Designing a nanobody against a nuclear transport factor 2 family protein

A glutamate on a helix of the target, ringed by hydrogen bonds from the nanobody's CDR2, marks this binding site. Nearby are a helical phenylalanine and a tryptophan-bearing strand, against which CDR3 lies. The target is a nuclear transport factor 2 family protein from an unclassified Mucilaginibacter. All structures and binding outcomes here come from computational prediction, not measurement.

Target sequence: MKKINLLLFPVIGLAFVACNRPSAATVNTSSTKENEAIVRAAFEAFNQHDWSKMASYYAEPAVFLDPEYGTEYVNKTQKESADNHANLEKFSPDIKDSITTMIAAGDKVAIEFISSGITADKKHWKLPVSAVLTLKNGKIIKDATYYNHEK

Starting nanobody (VHH), numbered sequentially along the chain: QVQLVESGGGSVQPGESLRLSCQASGRDIIFASMAWYRQAPGKQRELVARITLGGGAKYGDSAWGRFTISRDNTRNTVYLQMTSLNVEDTAVYYCNGSTDFAGALDDDDDYWGRGTQVTVSS

Structure prediction before any mutation:
């Protein structure tokens, strides 16, 4: 019996607070704090179910690793990501992602979070997730997501 | 009520191809893990192929390299393209959908079609 992993499209869209450039603070310190802020805003946009806002903080396109897609990275556009999350909302209308750990270093943000909800057909679910996000120019360019997808 | 209806089975000669279809109704397949199983006479039912919503596919040993599972969510349909068929592929082929998904805390629901016969003989 296989598990459906659709719910685990990583969610990571973010409110772009955008510290983009150019004349920002010192590169090391500002970049790390800005990357953290971007990732936290993404979880906020996800939890508001604002899928277009969430998707807007990814590069166009970005690359994704997710057990739902198999063992290889795949490219997805912002529109594809927003549409996938709209379908995820149909599956679990109250889906919520709660960060439990965040570590930013260099161009990377590593996170642990709990994804949870009740599906439209009343199935309860809760899933621990780990992800490593790579950011460039204030956008998420790579999203590598890991979770147990077998029972 | 969820229903899964298989079609495309039939009799073919070794080396030929068939495409099976599974039409779902009563539920949108975008919410389900979909699979093909088969059962030959006197044998246990075995996994042929499974596909997630994201397109991740896994194949049973007997199908690897010869069969391809795919889904068309706009038609609510799952396919099994079978090539290079041989006599050991003779079986009833069943479509399956499952609500067993990552993080599920409740019991799974499984849905099964009635099956379609594939017969490979010379």

What does D110M, a mutation in the binder's CDR3, do? It is predicted to stabilize the complex and gives the new working design. Neither aspartate nor methionine holds a steady contact here, so direct contacts do not explain the gain. The pose shifts, and binder Ala32 takes over from Phe31 against the target's Phe91.

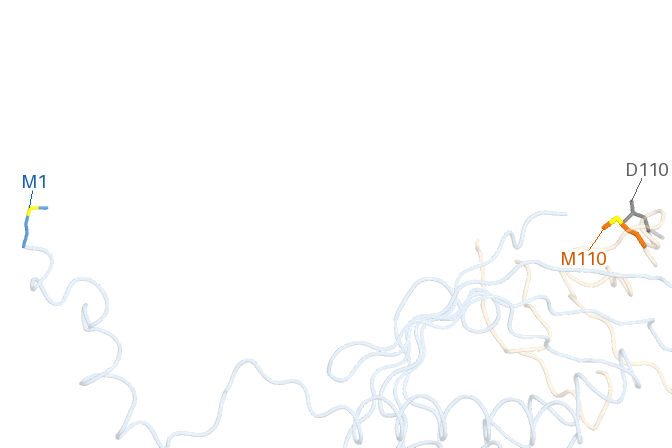
D110M with target Met1, showing the old side chain in gray, the new one in orange and the target in blue. These views use one predicted model apiece and draw its polar contacts as dashes; only those that persist from model to model count as bonds in the text.

How does I30L in CDR1 fare? Predicted stability is about the same, and the working design stands. Leucine keeps the packing on target Lys90 and adds Asn87, but two backbone hydrogen bonds disappear, from binder Gly103 and Leu105 to target Lys126 and His124. The gains and losses may cancel.

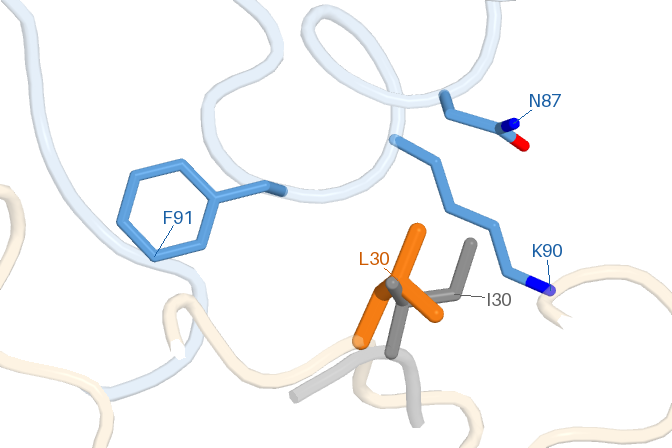
I30L with target Asn87, Lys90 and Phe91.

What follows when A104G removes a methyl group from CDR3? The mutation is predicted to destabilize the complex and is dropped. Alanine only grazes target His124 and Trp125, yet with glycine the same two backbone bonds, which flank this position, are lost. Added flexibility may loosen the loop's pairing with the strand.

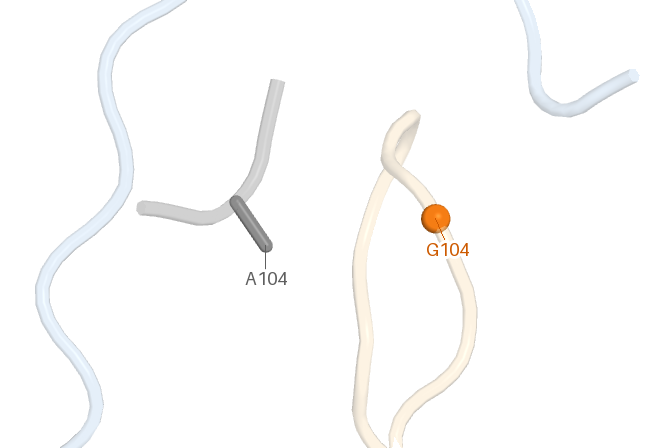
A104G, with the old binder laid onto the new pose and no target residue close enough to draw.

What comes of I30P/G54V/D106E, one mutation in each CDR? Together they are predicted to destabilize the complex, and none is kept. In a shifted pose, binder Pro30 still meets target Lys90. Valine trades glycine's backbone bond to target Glu68 for packing on Glu68, Tyr69 and Asn84, while binder Glu106 loses aspartate's hold on target Lys123 and His124. The step cannot separate these effects.

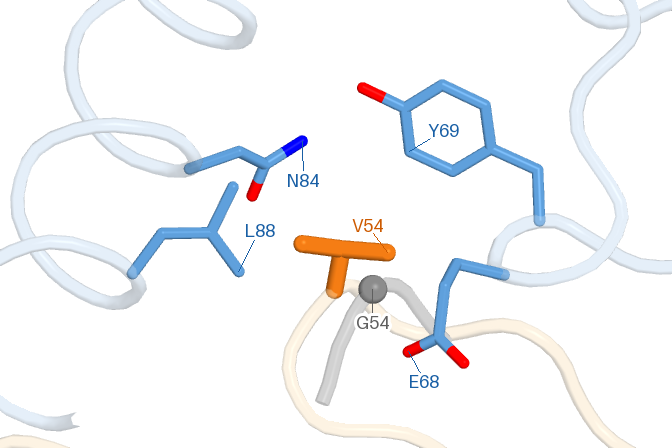
G54V with target Glu68, Tyr69, Asn84 and Leu88.

How does the complex respond to T99A in CDR3? A large destabilization is predicted, so threonine stays. It only brushes target Phe91, Asp121 and Lys123, but with alanine the pose moves and binder Asp106 lets go of target Lys123 and the His124 backbone. Threonine may help shape the loop.

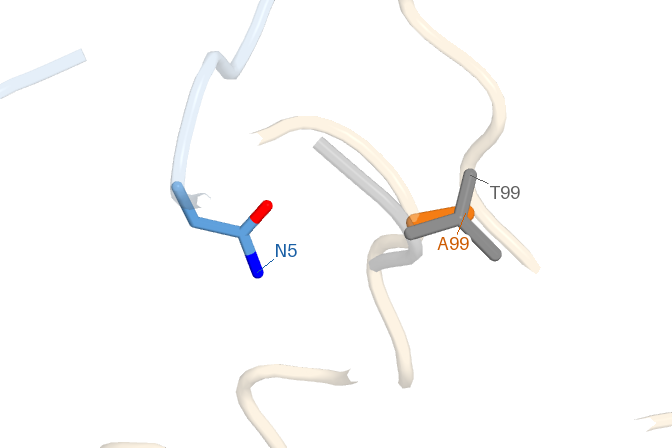
T99A with target Asn5, the old binder laid onto the new pose.

What happens with a tyrosine in each CDR, R27Y/K58Y/D108Y? The set is predicted to destabilize the complex and is left behind. Binder Tyr58 bonds to the backbone of target Pro67 and lies against Gly70, Thr71 and His149, while binder Tyr108 reaches target Lys151. However, the pose shifts, and the binder loses both Arg27's salt bridge to target Asp121 and Gly103's bond to the strand. These losses may outweigh the added packing.

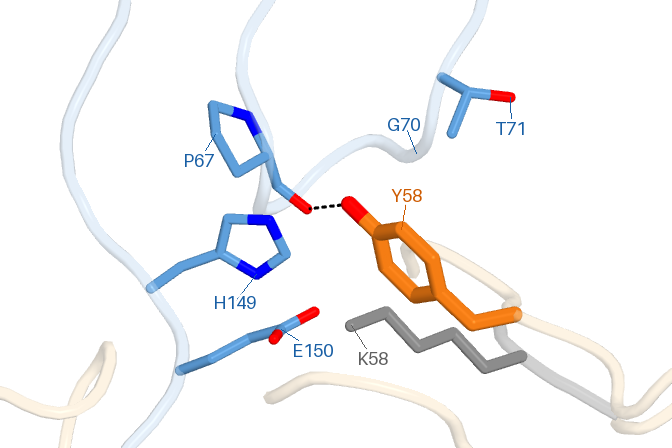
K58Y with target Pro67, Gly70, Thr71, His149 and Glu150.

What does G55H/D106W do across CDR2 and CDR3? It is predicted to destabilize the complex greatly and is discarded. In the working design, Gly55 bonds backbone to backbone with target Glu68, and binder Asp106 engages target Lys123 and His124. Bulky rings may fit poorly, but the variant has no reliable pose to confirm this.

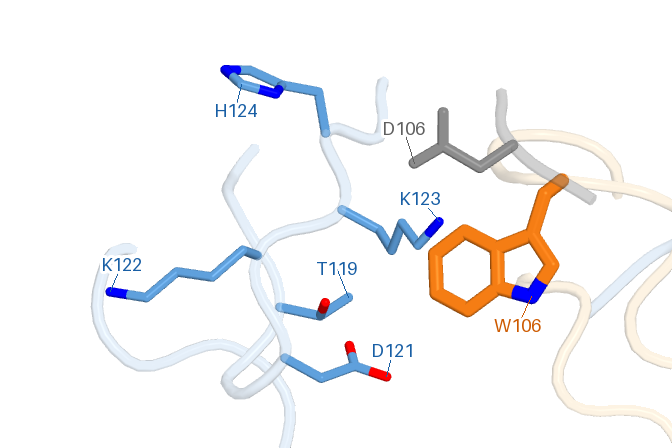
D106W with target Thr119, Asp121, Lys122, Lys123 and His124.

How does G55L/L105I/D106G fare in the same loops? Strong destabilization is again predicted, and the working design is unchanged. Besides altering the previous two positions, this step puts a beta-branched side chain in place of binder Leu105, which bonds to target His124 and rests on it and Trp125. The pose is too uncertain to show which contacts survive.

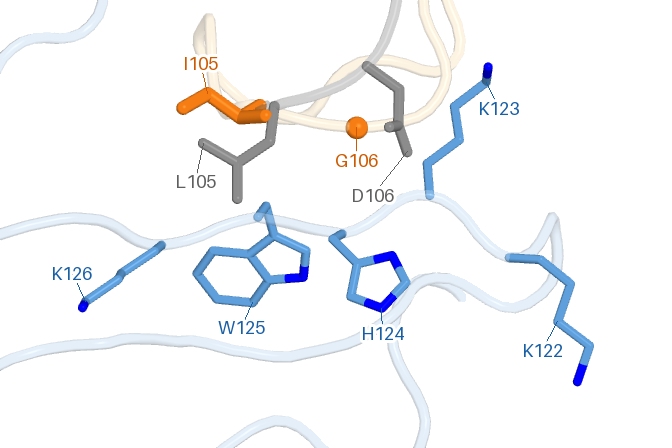
L105I/D106G laid onto the earlier design's pose, with target Lys122 through Lys126.

What does G55I do by itself? This CDR2 mutation is predicted to destabilize the complex sharply, so glycine remains. Isoleucine finds target Tyr69 and Asn84, but the pose changes and binder positions 52, 54 and 55 lose hydrogen bonds to target Glu68. The turn probably depends on glycine's small size or backbone freedom, which would also fit the histidine and leucine results.

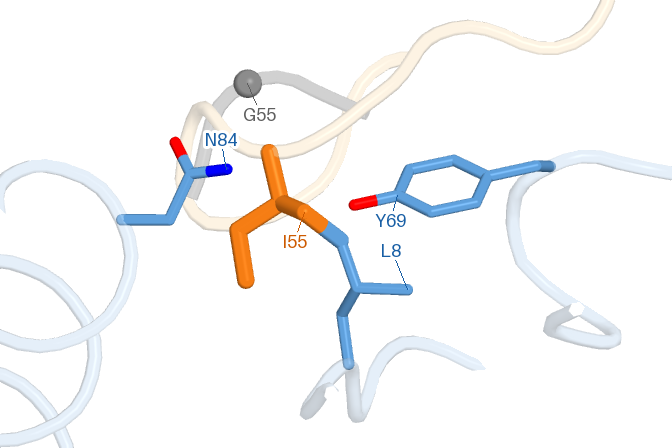
G55I with target Leu8, Tyr69 and Asn84, the old binder laid onto the new pose.

What if F101R puts a charge into CDR3? The complex is predicted to be about as stable as before, and phenylalanine is retained. Its ring sits on target Phe91 and Trp125, whereas arginine, in a shifted pose, meets Leu88 and Phe91, perhaps through its hydrocarbon stem. A new hydrogen bond from binder Tyr111 to target Asp121 may help offset lost backbone bonds to the strand.

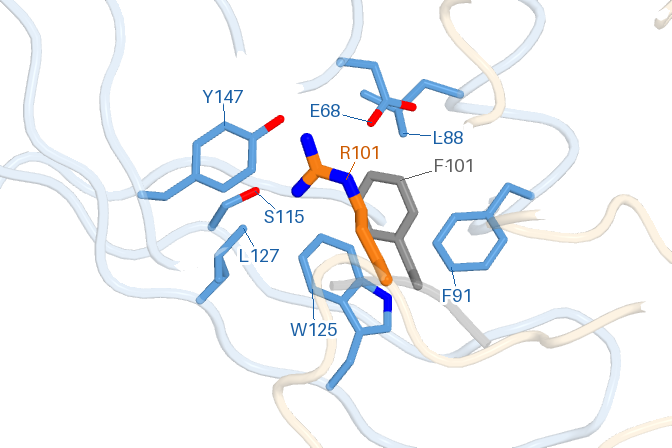
F101R with target residues including Leu88, Phe91 and Trp125.

What results from G55S/A102G, in CDR2 and CDR3? The pair is predicted to destabilize the complex severely and is not kept. It alters the turn's glycine and removes the methyl group that binder Ala102 sets against target Leu127, Tyr147 and His149. No dependable pose emerges, and either mutation could be responsible.

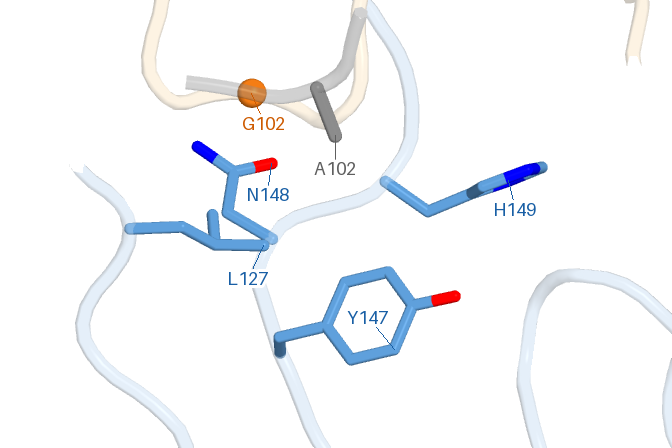
A102G with target Leu127, Tyr147, Asn148 and His149.

How does the longer side chain of A32M fare in CDR1? It leaves predicted stability essentially unchanged and is not adopted. Methionine gives up alanine's contact with target Phe91, but binder Phe31 settles onto target Phe91, Ala120 and Asp121, apparently compensating.

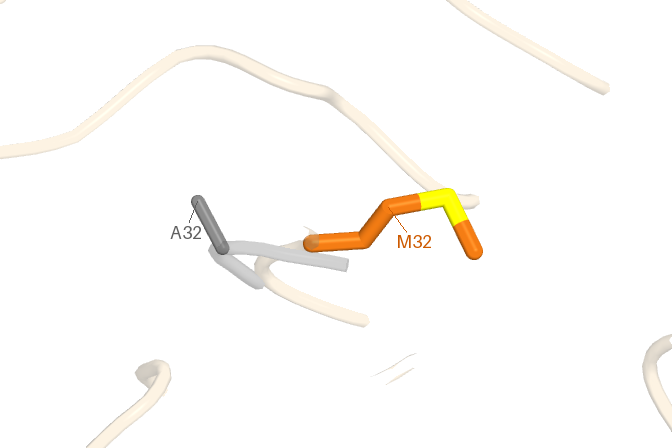
A32M, with the old binder laid onto the new pose and no target residue near enough to draw.

What is the effect of F101V/G103Y in CDR3? This step is predicted to destabilize the complex strongly and is rejected. Valine still touches target Phe91 and Trp125. Tyrosine packs against target Lys126, Leu127 and Pro128 but lacks glycine's backbone bond to Lys126. Binder Ala102 also leaves target Leu127, and binder Leu105 loses its strand bond. Crowding by tyrosine is plausible, though neither mutation is tested alone.

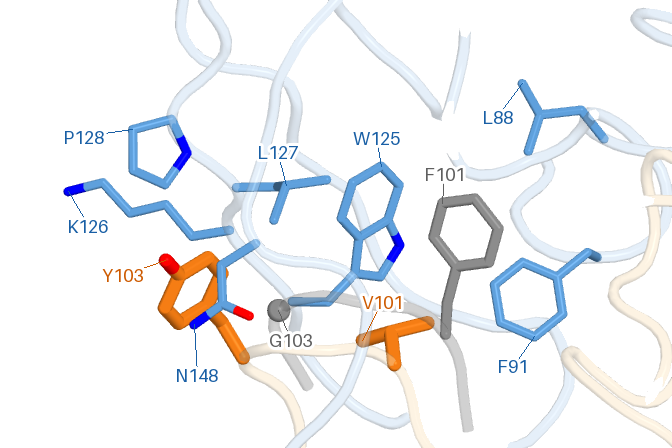
F101V/G103Y with target residues including Phe91, Trp125, Lys126, Leu127 and Pro128.

What does I29L/G54A bring to CDR1 and CDR2? It is predicted to stabilize the complex, and both mutations join the working design. Leucine loses isoleucine's faint contact with target Asp121. Alanine keeps the backbone bond to target Glu68, unlike the earlier valine, and adds packing on Glu68 and Tyr69. Binder Asp100 gains a salt bridge to target Lys151, although binder Thr52, Gly55 and Gly103 lose hydrogen bonds. A snug methyl group is a possible explanation, but the credit belongs to the pair.

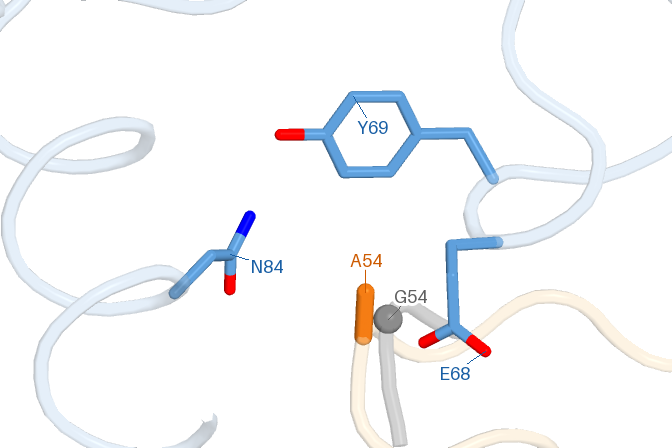
G54A with target Glu68, Tyr69 and Asn84.

How does F101M in CDR3 compare with this working design? It is predicted to destabilize the complex and is set aside. Phenylalanine now contacts target Glu68, Leu88, Phe91, Trp125 and Leu127, while methionine reaches only Phe91 and Trp125. In this setting it seems to fill the largely hydrophobic pocket less fully.

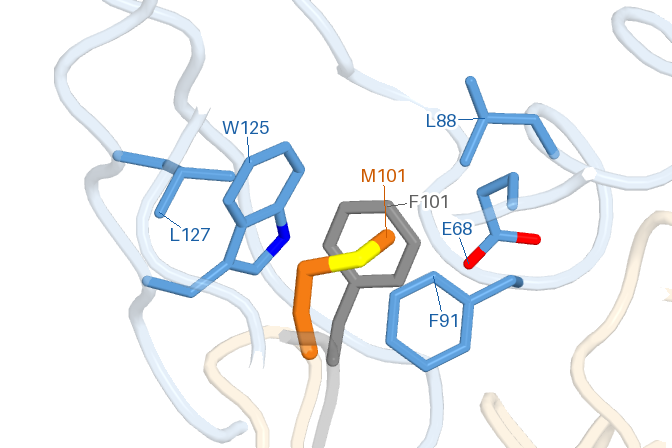
F101M with target Glu68, Leu88, Phe91, Trp125 and Leu127.

What happens with I30L/F101M/D108P, spanning CDR1 and CDR3? The combination is predicted to stabilize the complex and becomes the working design. Binder position 30 trades target Phe91 for Asn87 while keeping Lys90, and methionine again meets only target Phe91 and Trp125. Proline drops aspartate's light touch on target Lys151. Binder Thr52 regains its bond to target Glu68, and binder Leu53 moves onto target Phe91. Since I30L was neutral in an earlier design and F101M alone was unfavorable, proline may help by stiffening CDR3, or the mutations may act jointly.

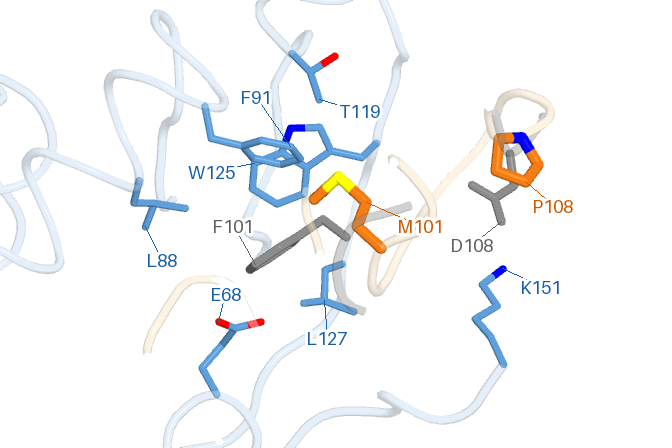
F101M/D108P with target residues including Phe91, Trp125 and Lys151.

The best design overall carries I29L/I30L/G54A/F101M/D108P/D110M and is predicted, with a confidently modelled interface, to form a far more stable complex than the starting nanobody.

Final sequence: QVQLVESGGGSVQPGESLRLSCQASGRDLLFASMAWYRQAPGKQRELVARITLAGGAKYGDSAWGRFTISRDNTRNTVYLQMTSLNVEDTAVYYCNGSTDMAGALDDPDMYWGRGTQVTVSS

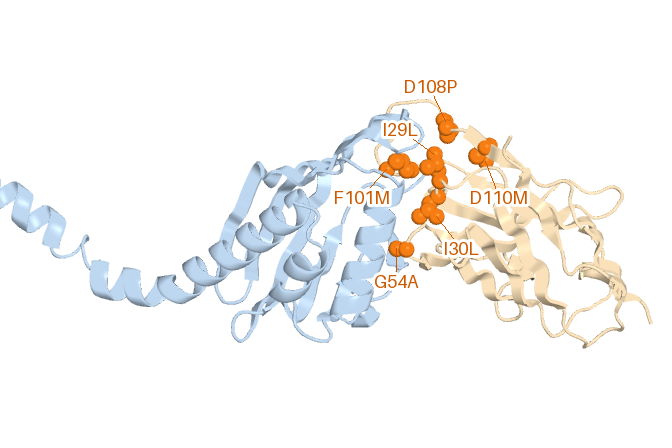
The whole final complex, with the target pale blue, the binder pale orange and the side chains that differ from the start as orange spheres.

The predictions favor a binder whose CDR2 hydrogen-bonds to target Glu68 through positions 52, 53, 54 and 56, with a small residue such as alanine at 54 and glycine at 55. Around target Lys90 and Phe91, they favor nonpolar side chains at binder positions 30, 53 and 101, although the choice at 101 depends on context and even arginine is tolerated. Along the target's strand, they favor keeping the binder's Ala102, Gly103, Ala104, Leu105 and Asp106, supported by Thr99, though only Thr99 and Ala104 are tested singly. The best design also keeps salt bridges from binder Arg27 and Asp109 to target Asp121 and Lys123, respectively. The predictions argue against any side chain at binder position 55, against trimming CDR3 side chains, and against bulky residues that add packing at the expense of backbone hydrogen bonds.